The target, an ImmA/IrrE family metallo-endopeptidase from Paenibacillus: MDLPRLHASKLIQRLGSNDPFELCKAKNITVVYEDLGNIYGYFYKANRISSIHINNRLNEFLARFTCGHELGHNELHPKMNLPFLRQSTLFSISRYEREANHFAVHLLIGENMPFSDETIKHFLLRCGIPQEFHCFYT

The starting design, a 75-residue minibinder: DIDSKRISFVADGYRVRIILNRAGKRILGFVTVFYEDDKDGDILFSELFQASGDNAFERALEAAVNSALDYIRSQ

A model of the two together, with the target as the first chain:
């Protein structure tokens, strides 16, 4: 069963985009850039207002993946407040963080397919997936 | 480590994990609670805390710990 992939596909179909920032706009999710220290981002929902907070230290590539990851929390884990951390940090990666990573990977791939002579690494990079998250491609 | 701190403890069969991170002039605190023996880790409770100003780390930590213990006691 691949619930994160299913939810990503449904969101793309319903809203006509695989760009996480366009999807946030369509869903009225506020995207906030701020200094978050060592946290890539987090999702927050209060008073019927959802926000995605992205560390302003991230390059555009990682910020886009982070937006997709937090959008995954909005779709799969809407009641949880979890920090998105560099994969190599002290705590074991939780099931919830793995699911959000799977969601982000499938969202960013969308309907794209590798070219016949393209490596998987090159395919994932041109889809905007940082190398540290390639292990979530299935 | 003034920019981040990670704390883990067990209480009454539950594991509590707390992450405190500086975010500009604020401290962000994230607390999660699990059953101690659930390694695949269904989160039973999670909460976000913020503090700024004097003793912000201590205040965010205290809020996170108290919130987790209140949840555990209510079970």
């Amino acid at each position: 069963m691949d619930l994160p992939r299913l939810h990503a596909s449904k969101l793309i179909q319903r809203l006509g985009s695989n760009d996480p920032f366009e999807l946030c706009k369509a869903k009225n999710i506020t995207v906030v850039y701020e200094d978050l220290g060592n946290i890539y981002g987090y999702f927050y929902k209060a008073n019927r207002i959802s926000s995605i907070h992205i560390n302003n230290r991230l390059n555009e590539f990682l910020a886009r993946f982070t937006c997709g990851h937090e959008l995954g929390h909005n779709e799969l884990h809407p009641k949880m407040n979890l920090p998105f951390l560099r994969q190599s940090t002290l705590f074991s990666i939780s099931r919830y963080e793995r699911e959000a990573n799977h969601f982000a990977v499938h969202l960013l791939i969308g309907e794209n397919m590798p070219f016949s002579d393209e490596t998987i690494k090159h395919f994932l990079l041109r889809c905007g997936i940082p190398q540290e998250f390639h292990c979530f491609y299935t | 480590d003034i920019d981040s701190k990670r704390i883990s403890f067990v209480a009454d069969g539950y594991r509590v994990r707390i992450i405190l991170n500086r975010a500009g002039k604020r401290i962000l605190g994230f607390v999660t609670v699990f059953y101690e023996d659930d390694k695949d880790g269904d989160i039973l409770f999670s909460e976000l805390f913020q503090a700024s100003g004097d003793n912000a780390f201590e205040r965010a930590l205290e809020a996170a710990v108290n919130s987790a213990l209140d949840y555990i006691r209510s079970q």

The site on the target took in strand residues Glu34, Tyr42 and Tyr44, a loop from Asp35 to Ile39, a stretch of loop around Asn81, and a helix bearing Arg95 and Tyr96. All structures and binding effects here were computed, and none was measured.

Each trial mutated the incumbent, the best design so far, and was compared with it. Binder residues are spelled out in full, while three-letter names always belong to the target.

Trial 1 changed isoleucine 19 to glutamate, phenylalanine 30 to valine and aspartate 42 to glutamine. The isoleucine had touched Phe91, the phenylalanine had nestled among Ile39, Tyr42, Leu82 and Pro83, and the aspartate had formed a salt bridge with Arg95. The trio was predicted to impair binding severely. No reliable complex emerged, leaving the blame unassigned.

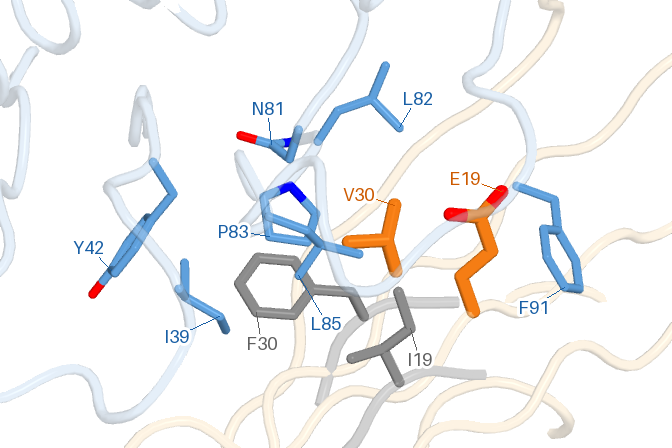
Phenylalanine 30 to valine and isoleucine 19 to glutamate near Tyr42, Leu82 and Phe91, with old side chains gray, new ones orange and target residues blue. Throughout, dashed lines are the polar contacts of just the one model drawn; the text goes by what most predictions agree on, which may be fewer bonds.

Trial 2 took leucine 28 to isoleucine, on the strand facing Tyr42, and aspartate 42 to phenylalanine, in the loop paired with Arg95. These mutations were predicted to impair binding. Isoleucine still met Tyr42, but phenylalanine only grazed Arg95 and Tyr96, making the lost salt bridge the likelier cause.

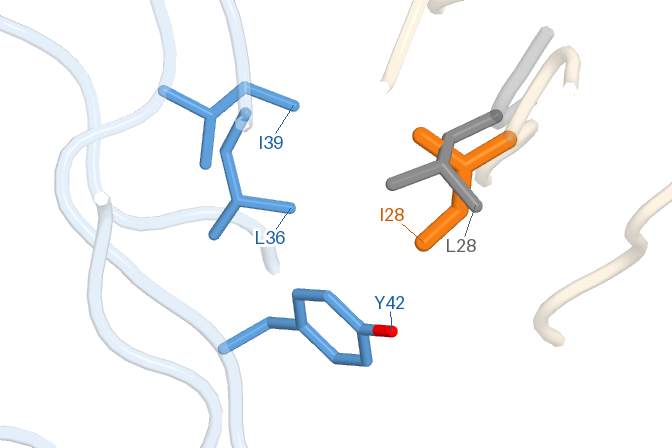
Leucine 28 to isoleucine, with Leu36, Ile39 and Tyr42.

In trial 3, the mutations were arginine 17 to lysine and glycine 24 to leucine. The arginine had rested on Phe91, and the glycine had brushed Asp35. Predicted binding was essentially unchanged, and the incumbent stayed. Lysine found no lasting partner while leucine settled against Asp35, so either both contacts mattered little or the effects cancelled.

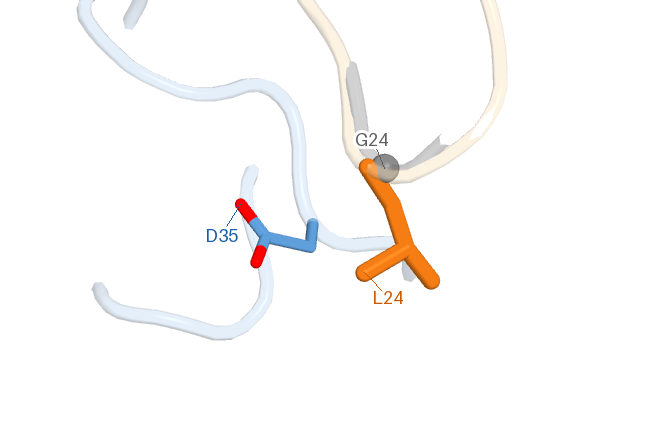
Glycine 24 to leucine, beside Asp35.

Trial 4 combined phenylalanine 30 to leucine, at the hydrophobic patch around Tyr42, with isoleucine 43 to threonine. That loop isoleucine had contacted Met80, Leu82 and Tyr96, and its backbone had hydrogen-bonded to Tyr96. A large impairment of binding was predicted. The binder could not be placed with confidence, perhaps because two greasy contacts shrank at once.

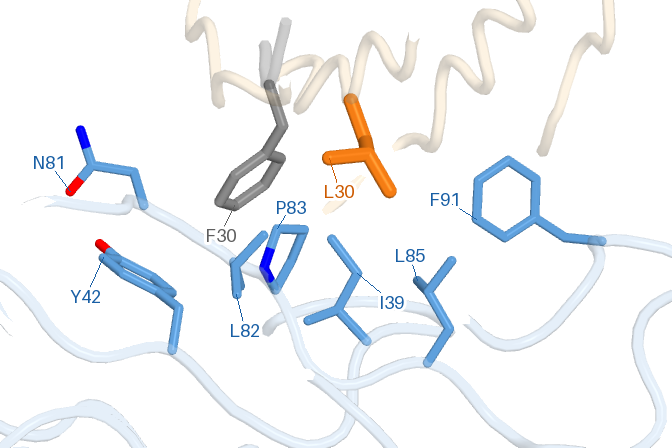
Phenylalanine 30 to leucine, among Ile39, Tyr42, Leu82 and Pro83.

Trial 5 altered two residues on one strand, arginine 26 to tyrosine and leucine 28 to alanine. Their partners had been Glu34 and Tyr42, respectively. The pair was predicted to impair binding heavily. No trustworthy pose remained, though the chemistry suggested why: tyrosine cannot form a salt bridge, and alanine covers little of an aromatic ring.

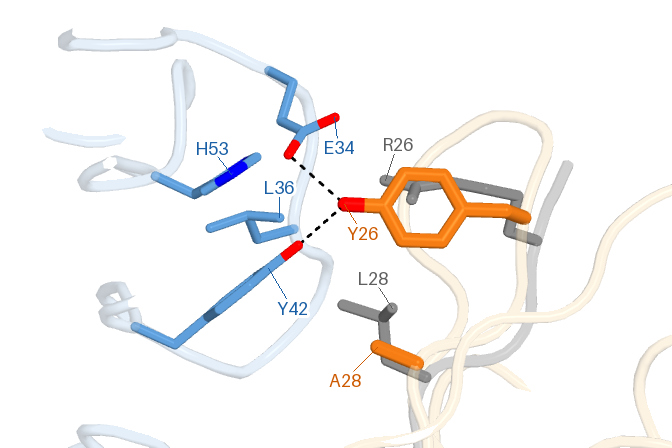
Arginine 26 to tyrosine and leucine 28 to alanine, near Glu34 and Tyr42.

Trial 6 changed glycine 24 to histidine, at the fringe near Asp35, and aspartate 42 to methionine, opposite Arg95. Together they were predicted to impair binding. Histidine stayed as marginal as glycine, and methionine merely skimmed Tyr96, which again pointed to the missing negative charge.

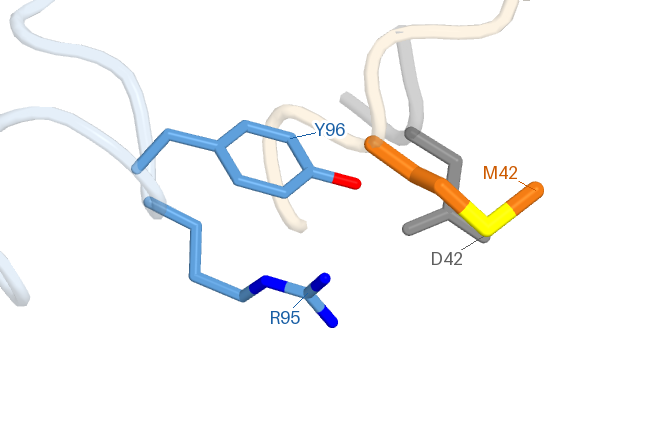
Aspartate 42 to methionine, with Arg95 and Tyr96.

Trial 7 brought together arginine 6 to leucine, arginine 17 to glutamine and phenylalanine 30 to tryptophan. The arginines had lain lightly by Thr89 and against Phe91, respectively, and the phenylalanine on the Tyr42 patch. The combination was predicted to impair binding. Leucine reached Leu90 and Phe91, and the other two kept their partners. However, isoleucine 43 and serine 46 lost hydrogen bonds to Tyr96 and Asn81, possibly outweighing new ones from asparagine 21.

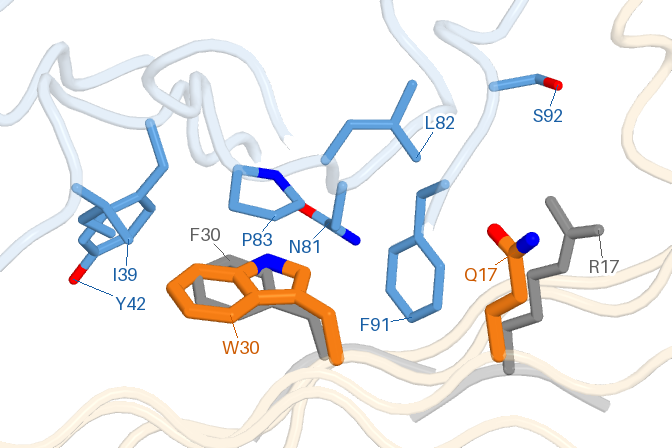
Phenylalanine 30 to tryptophan and arginine 17 to glutamine, near Tyr42, Pro83 and Phe91.

Trial 8 tested leucine 28 to tyrosine and aspartate 42 to glutamine, replacing the partners of Tyr42 and Arg95. The prediction was that binding would be greatly impaired. Tyrosine touched Leu36 and Tyr42 and hydrogen-bonded to Glu34, while glutamine lost the salt bridge. That loss probably contributed, but the contacts did not explain so large a drop.

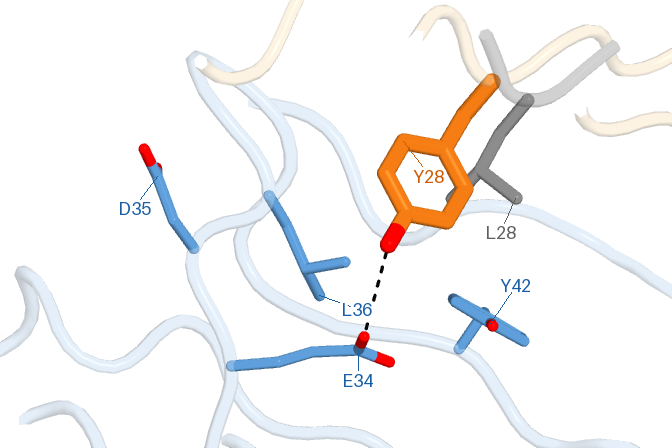
Leucine 28 to tyrosine, with Glu34, Leu36 and Tyr42.

Trial 9 made three mutations: arginine 17 to lysine by Phe91, aspartate 40 to tryptophan on the edge of Arg95, and serine 46 to leucine. The serine had hydrogen-bonded to the backbone of Asn81. They were predicted to impair binding sharply, with no dependable pose. Since the lysine had been tolerated in trial 3, suspicion fell on the two bulky replacements.

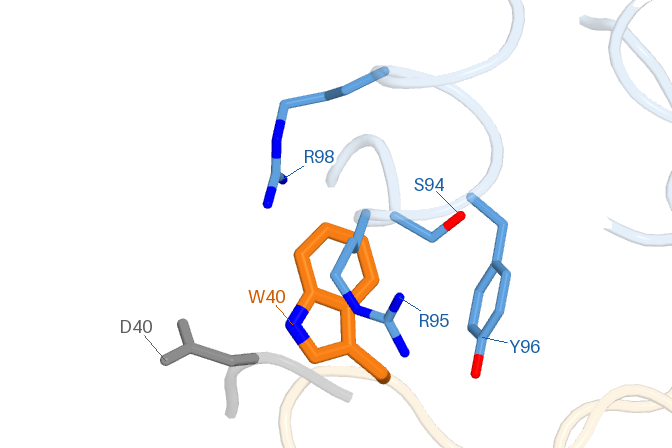
Aspartate 40 to tryptophan, laid onto the incumbent's pose near Arg95 and Tyr96.

Trial 10 changed alanine 23 to valine and glutamate 47 to phenylalanine. The alanine had sat against Leu36, and the glutamate had scarcely reached Asn81. Binding was predicted to be badly impaired. The model gave no convincing complex; valine may have crowded Leu36, but neither mutation was tested alone.

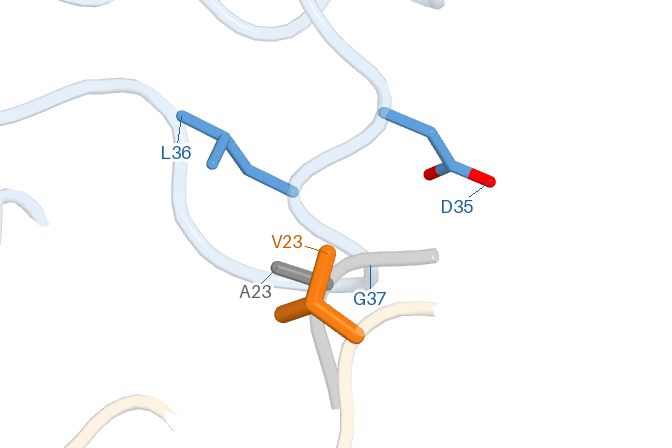
Alanine 23 to valine, beside Asp35, Leu36 and Gly37.

Trial 11 joined isoleucine 19 to glutamate, arginine 22 to lysine and phenylalanine 30 to methionine. The old residues had met Phe91, the rim of Leu36 and Gly37, and the Tyr42 patch, respectively. This set was predicted to impair binding drastically. The binder shifted, putting methionine and glutamate on Phe84 and pairing the glutamate with Arg86, while lysine stayed peripheral. The original pose may have depended on a ring at position 30, a nonpolar residue at 19, or both.

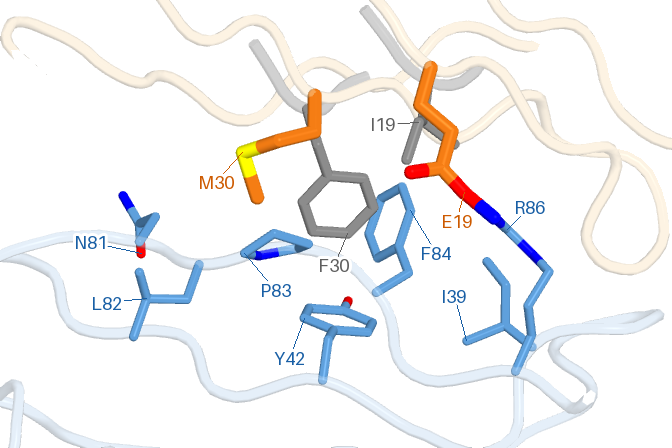
Phenylalanine 30 to methionine and isoleucine 19 to glutamate, with Tyr42, Phe84 and Arg86.

Trial 12 changed serine 4 to proline and glutamate 47 to arginine, which had only grazed Asn38 and Asn81, respectively. The pair was predicted to improve binding and became the incumbent. Both new residues remained peripheral, yet aspartate 1 gained a salt bridge with Arg57, the backbone of isoleucine 2 bonded to Asn38, and asparagine 21 bonded to the Leu36 backbone. Proline may have steadied the binder's N-terminus, although the arginine could also have helped.

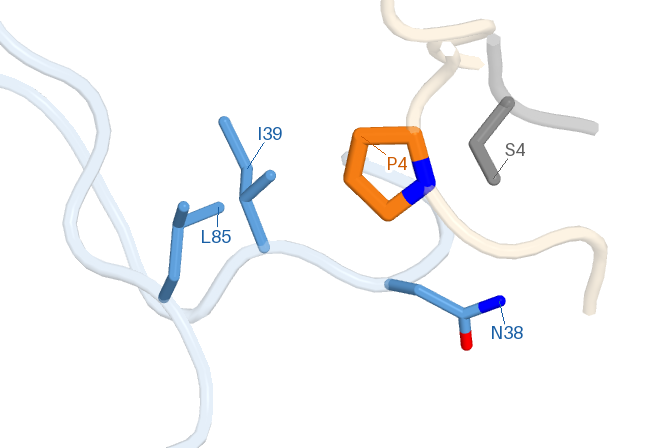
Serine 4 to proline, near Asn38, Ile39 and Leu85.

Trial 13 tried threonine 32 to serine, just within reach of Leu82, and isoleucine 43 to glutamine, against Met80, Leu82 and Tyr96. A steep impairment of binding was predicted. Glutamine kept Met80 and Tyr96, including the backbone hydrogen bond, but neither new residue touched Leu82. As with threonine earlier, a polar side chain seemed ill suited to position 43.

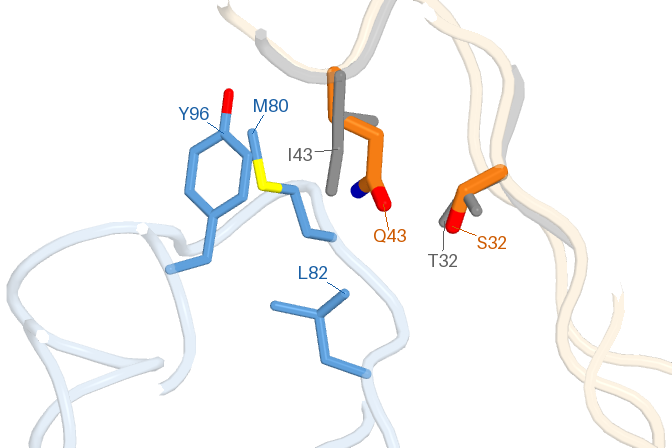
Isoleucine 43 to glutamine and threonine 32 to serine, with Met80, Leu82 and Tyr96.

Trial 14 changed aspartate 1 to methionine and arginine 6 to leucine. In the incumbent, the aspartate paired with Arg57 and the arginine hydrogen-bonded to Thr89. The mutations were predicted to impair binding. Methionine hardly reached Arg57, and leucine leaned on Leu90, apparently too little return for two polar interactions.

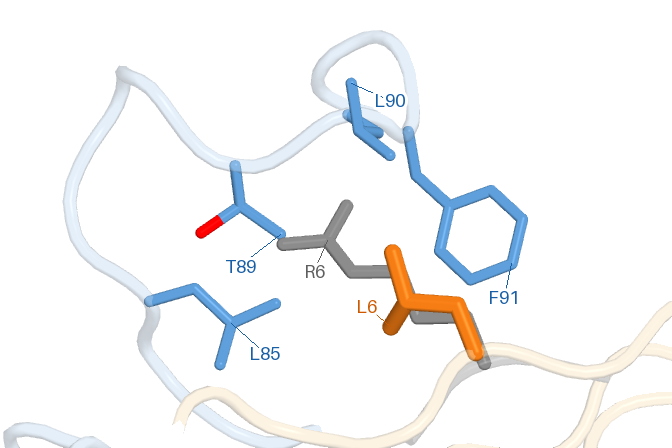
Arginine 6 to leucine, near Thr89, Leu90 and Phe91.

In trial 15, the mutations were isoleucine 19 to valine, at a position now resting on Pro83, and aspartate 42 to leucine, facing Arg95. Binding was predicted to be impaired. Valine preserved the Pro83 contact, whereas leucine only brushed Tyr96. Every neutral replacement at position 42 had come with a setback, suggesting that its charge mattered.

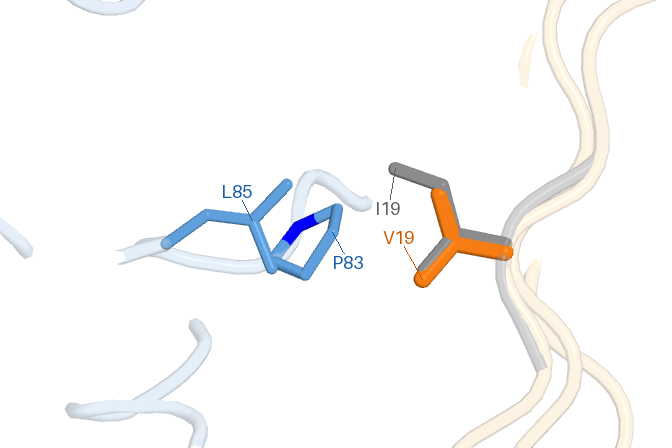
Isoleucine 19 to valine, with Pro83 and Leu85.

Trial 16 combined arginine 6 to leucine, phenylalanine 30 to tryptophan and threonine 32 to histidine. The old residues had bonded to Thr89, covered the Tyr42 patch and grazed Leu82, respectively. These three were predicted to improve binding, and the incumbent took them on. Leucine met Phe91, tryptophan held the whole patch, and histidine touched Ile93 and hydrogen-bonded to the Asn81 backbone. Histidine plausibly made the difference from trial 7, but that design also differed at positions 4, 17 and 47.

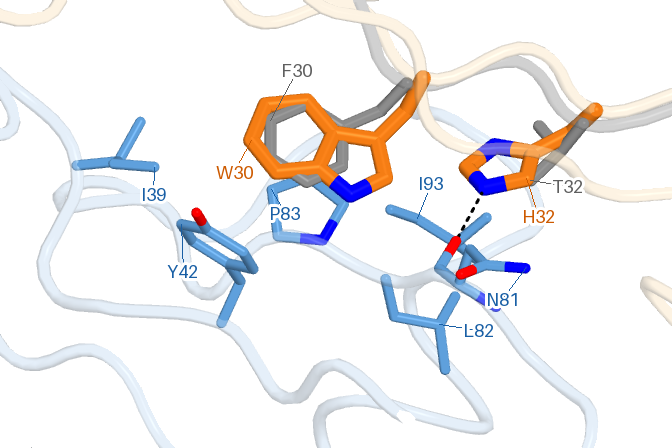
Phenylalanine 30 to tryptophan and threonine 32 to histidine, with Tyr42, Asn81 and Ile93.

Trial 17 changed asparagine 21 to isoleucine, alanine 23 to phenylalanine and arginine 47 to threonine. The asparagine had touched Ile39 and bonded to the Leu36 backbone, the alanine had met Leu36, and the arginine had skirted Asn81. The changes were predicted to impair binding profoundly. No credible pose was found, perhaps because a hydrogen bond was removed and bulk added along the same target loop.

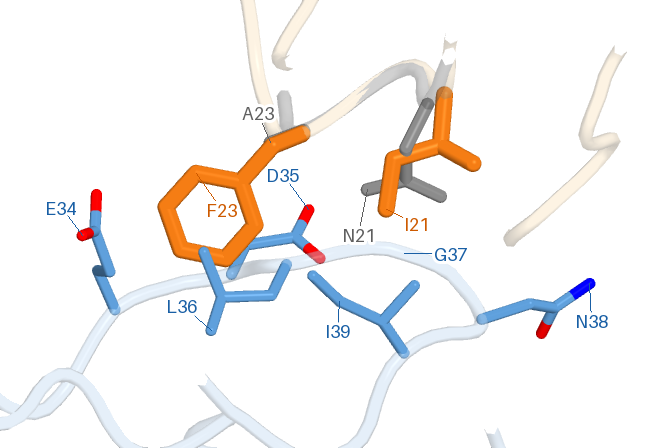
Asparagine 21 to isoleucine and alanine 23 to phenylalanine, laid onto the incumbent's pose by Leu36 and Ile39.

Trial 18 took aspartate 1 to glutamine, serine 46 to asparagine and leucine 48 to threonine. The aspartate had paired with Arg57, the serine had hydrogen-bonded to Asn81, and the leucine had spanned Tyr42, Tyr44 and Asn81. The predicted result was a major impairment of binding. Asparagine bonded to Lys79 and Asn81, but glutamine lost Arg57 and threonine left both tyrosines, the likelier sources of harm.

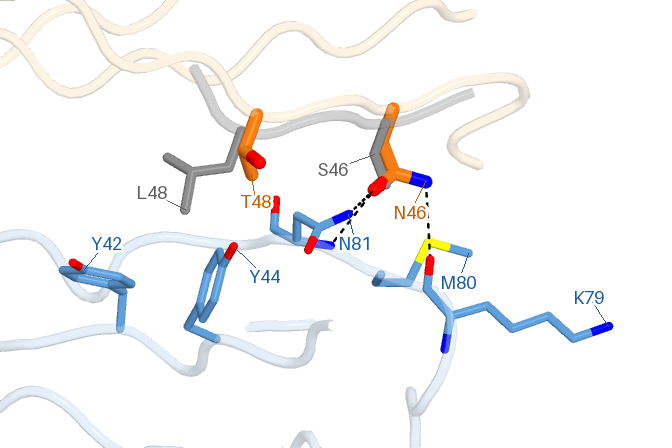
Serine 46 to asparagine and leucine 48 to threonine, with Tyr42, Tyr44 and Asn81.

Trial 19 changed leucine 6 to aspartate, against Phe91, and asparagine 21 to phenylalanine, beside Leu36 and Ile39. This pair was predicted to impair binding severely. Aspartate still lay on Phe91, probably a poor setting for a negative charge. Phenylalanine touched Ile39 and Leu85 but could not supply the hydrogen bond to Leu36.

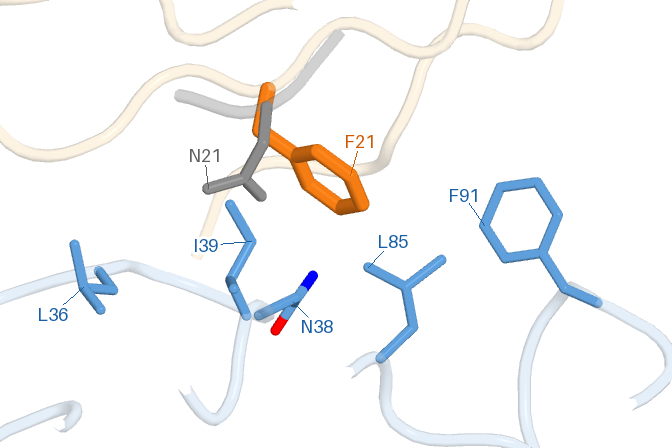
Asparagine 21 to phenylalanine, with Leu36, Ile39 and Leu85.

The best design was that of trial 16, carrying proline 4, leucine 6, tryptophan 30, histidine 32 and arginine 47. It was predicted to bind far better than the start, with a confidently modelled interface.

Its sequence: DIDPKLISFVADGYRVRIILNRAGKRILGWVHVFYEDDKDGDILFSRLFQASGDNAFERALEAAVNSALDYIRSQ

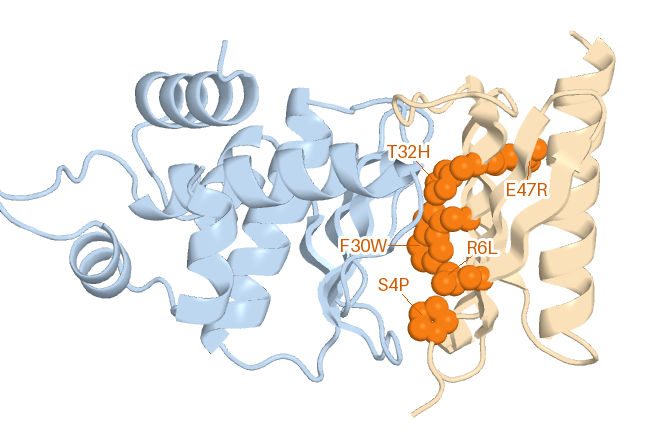
The final complex, with the target pale blue, the binder pale orange and side chains that differ from the start as orange spheres.

Mutations always came in groups, so the lessons for single positions are inferences. The predictions favored a hydrophobic core: a large aromatic at binder position 30 over Ile39, Tyr42, Leu82 and Pro83, leucines at 28 and 48 against the target's tyrosines, and isoleucines at 19 and 43. Around it, they favored aspartates at 1 and 42 for Arg57 and Arg95, arginine 26 for Glu34, and hydrogen bonds from asparagine 21 to Leu36 and from histidine 32 and serine 46 to Asn81. Proline 4 and arginine 47 helped as a pair, while leucine 6 and tryptophan 30 paid off only in the design with histidine 32. The predictions argued against shrinking the core or making it polar, neutralizing the salt bridges, and adding bulk at positions 21, 23 or 46.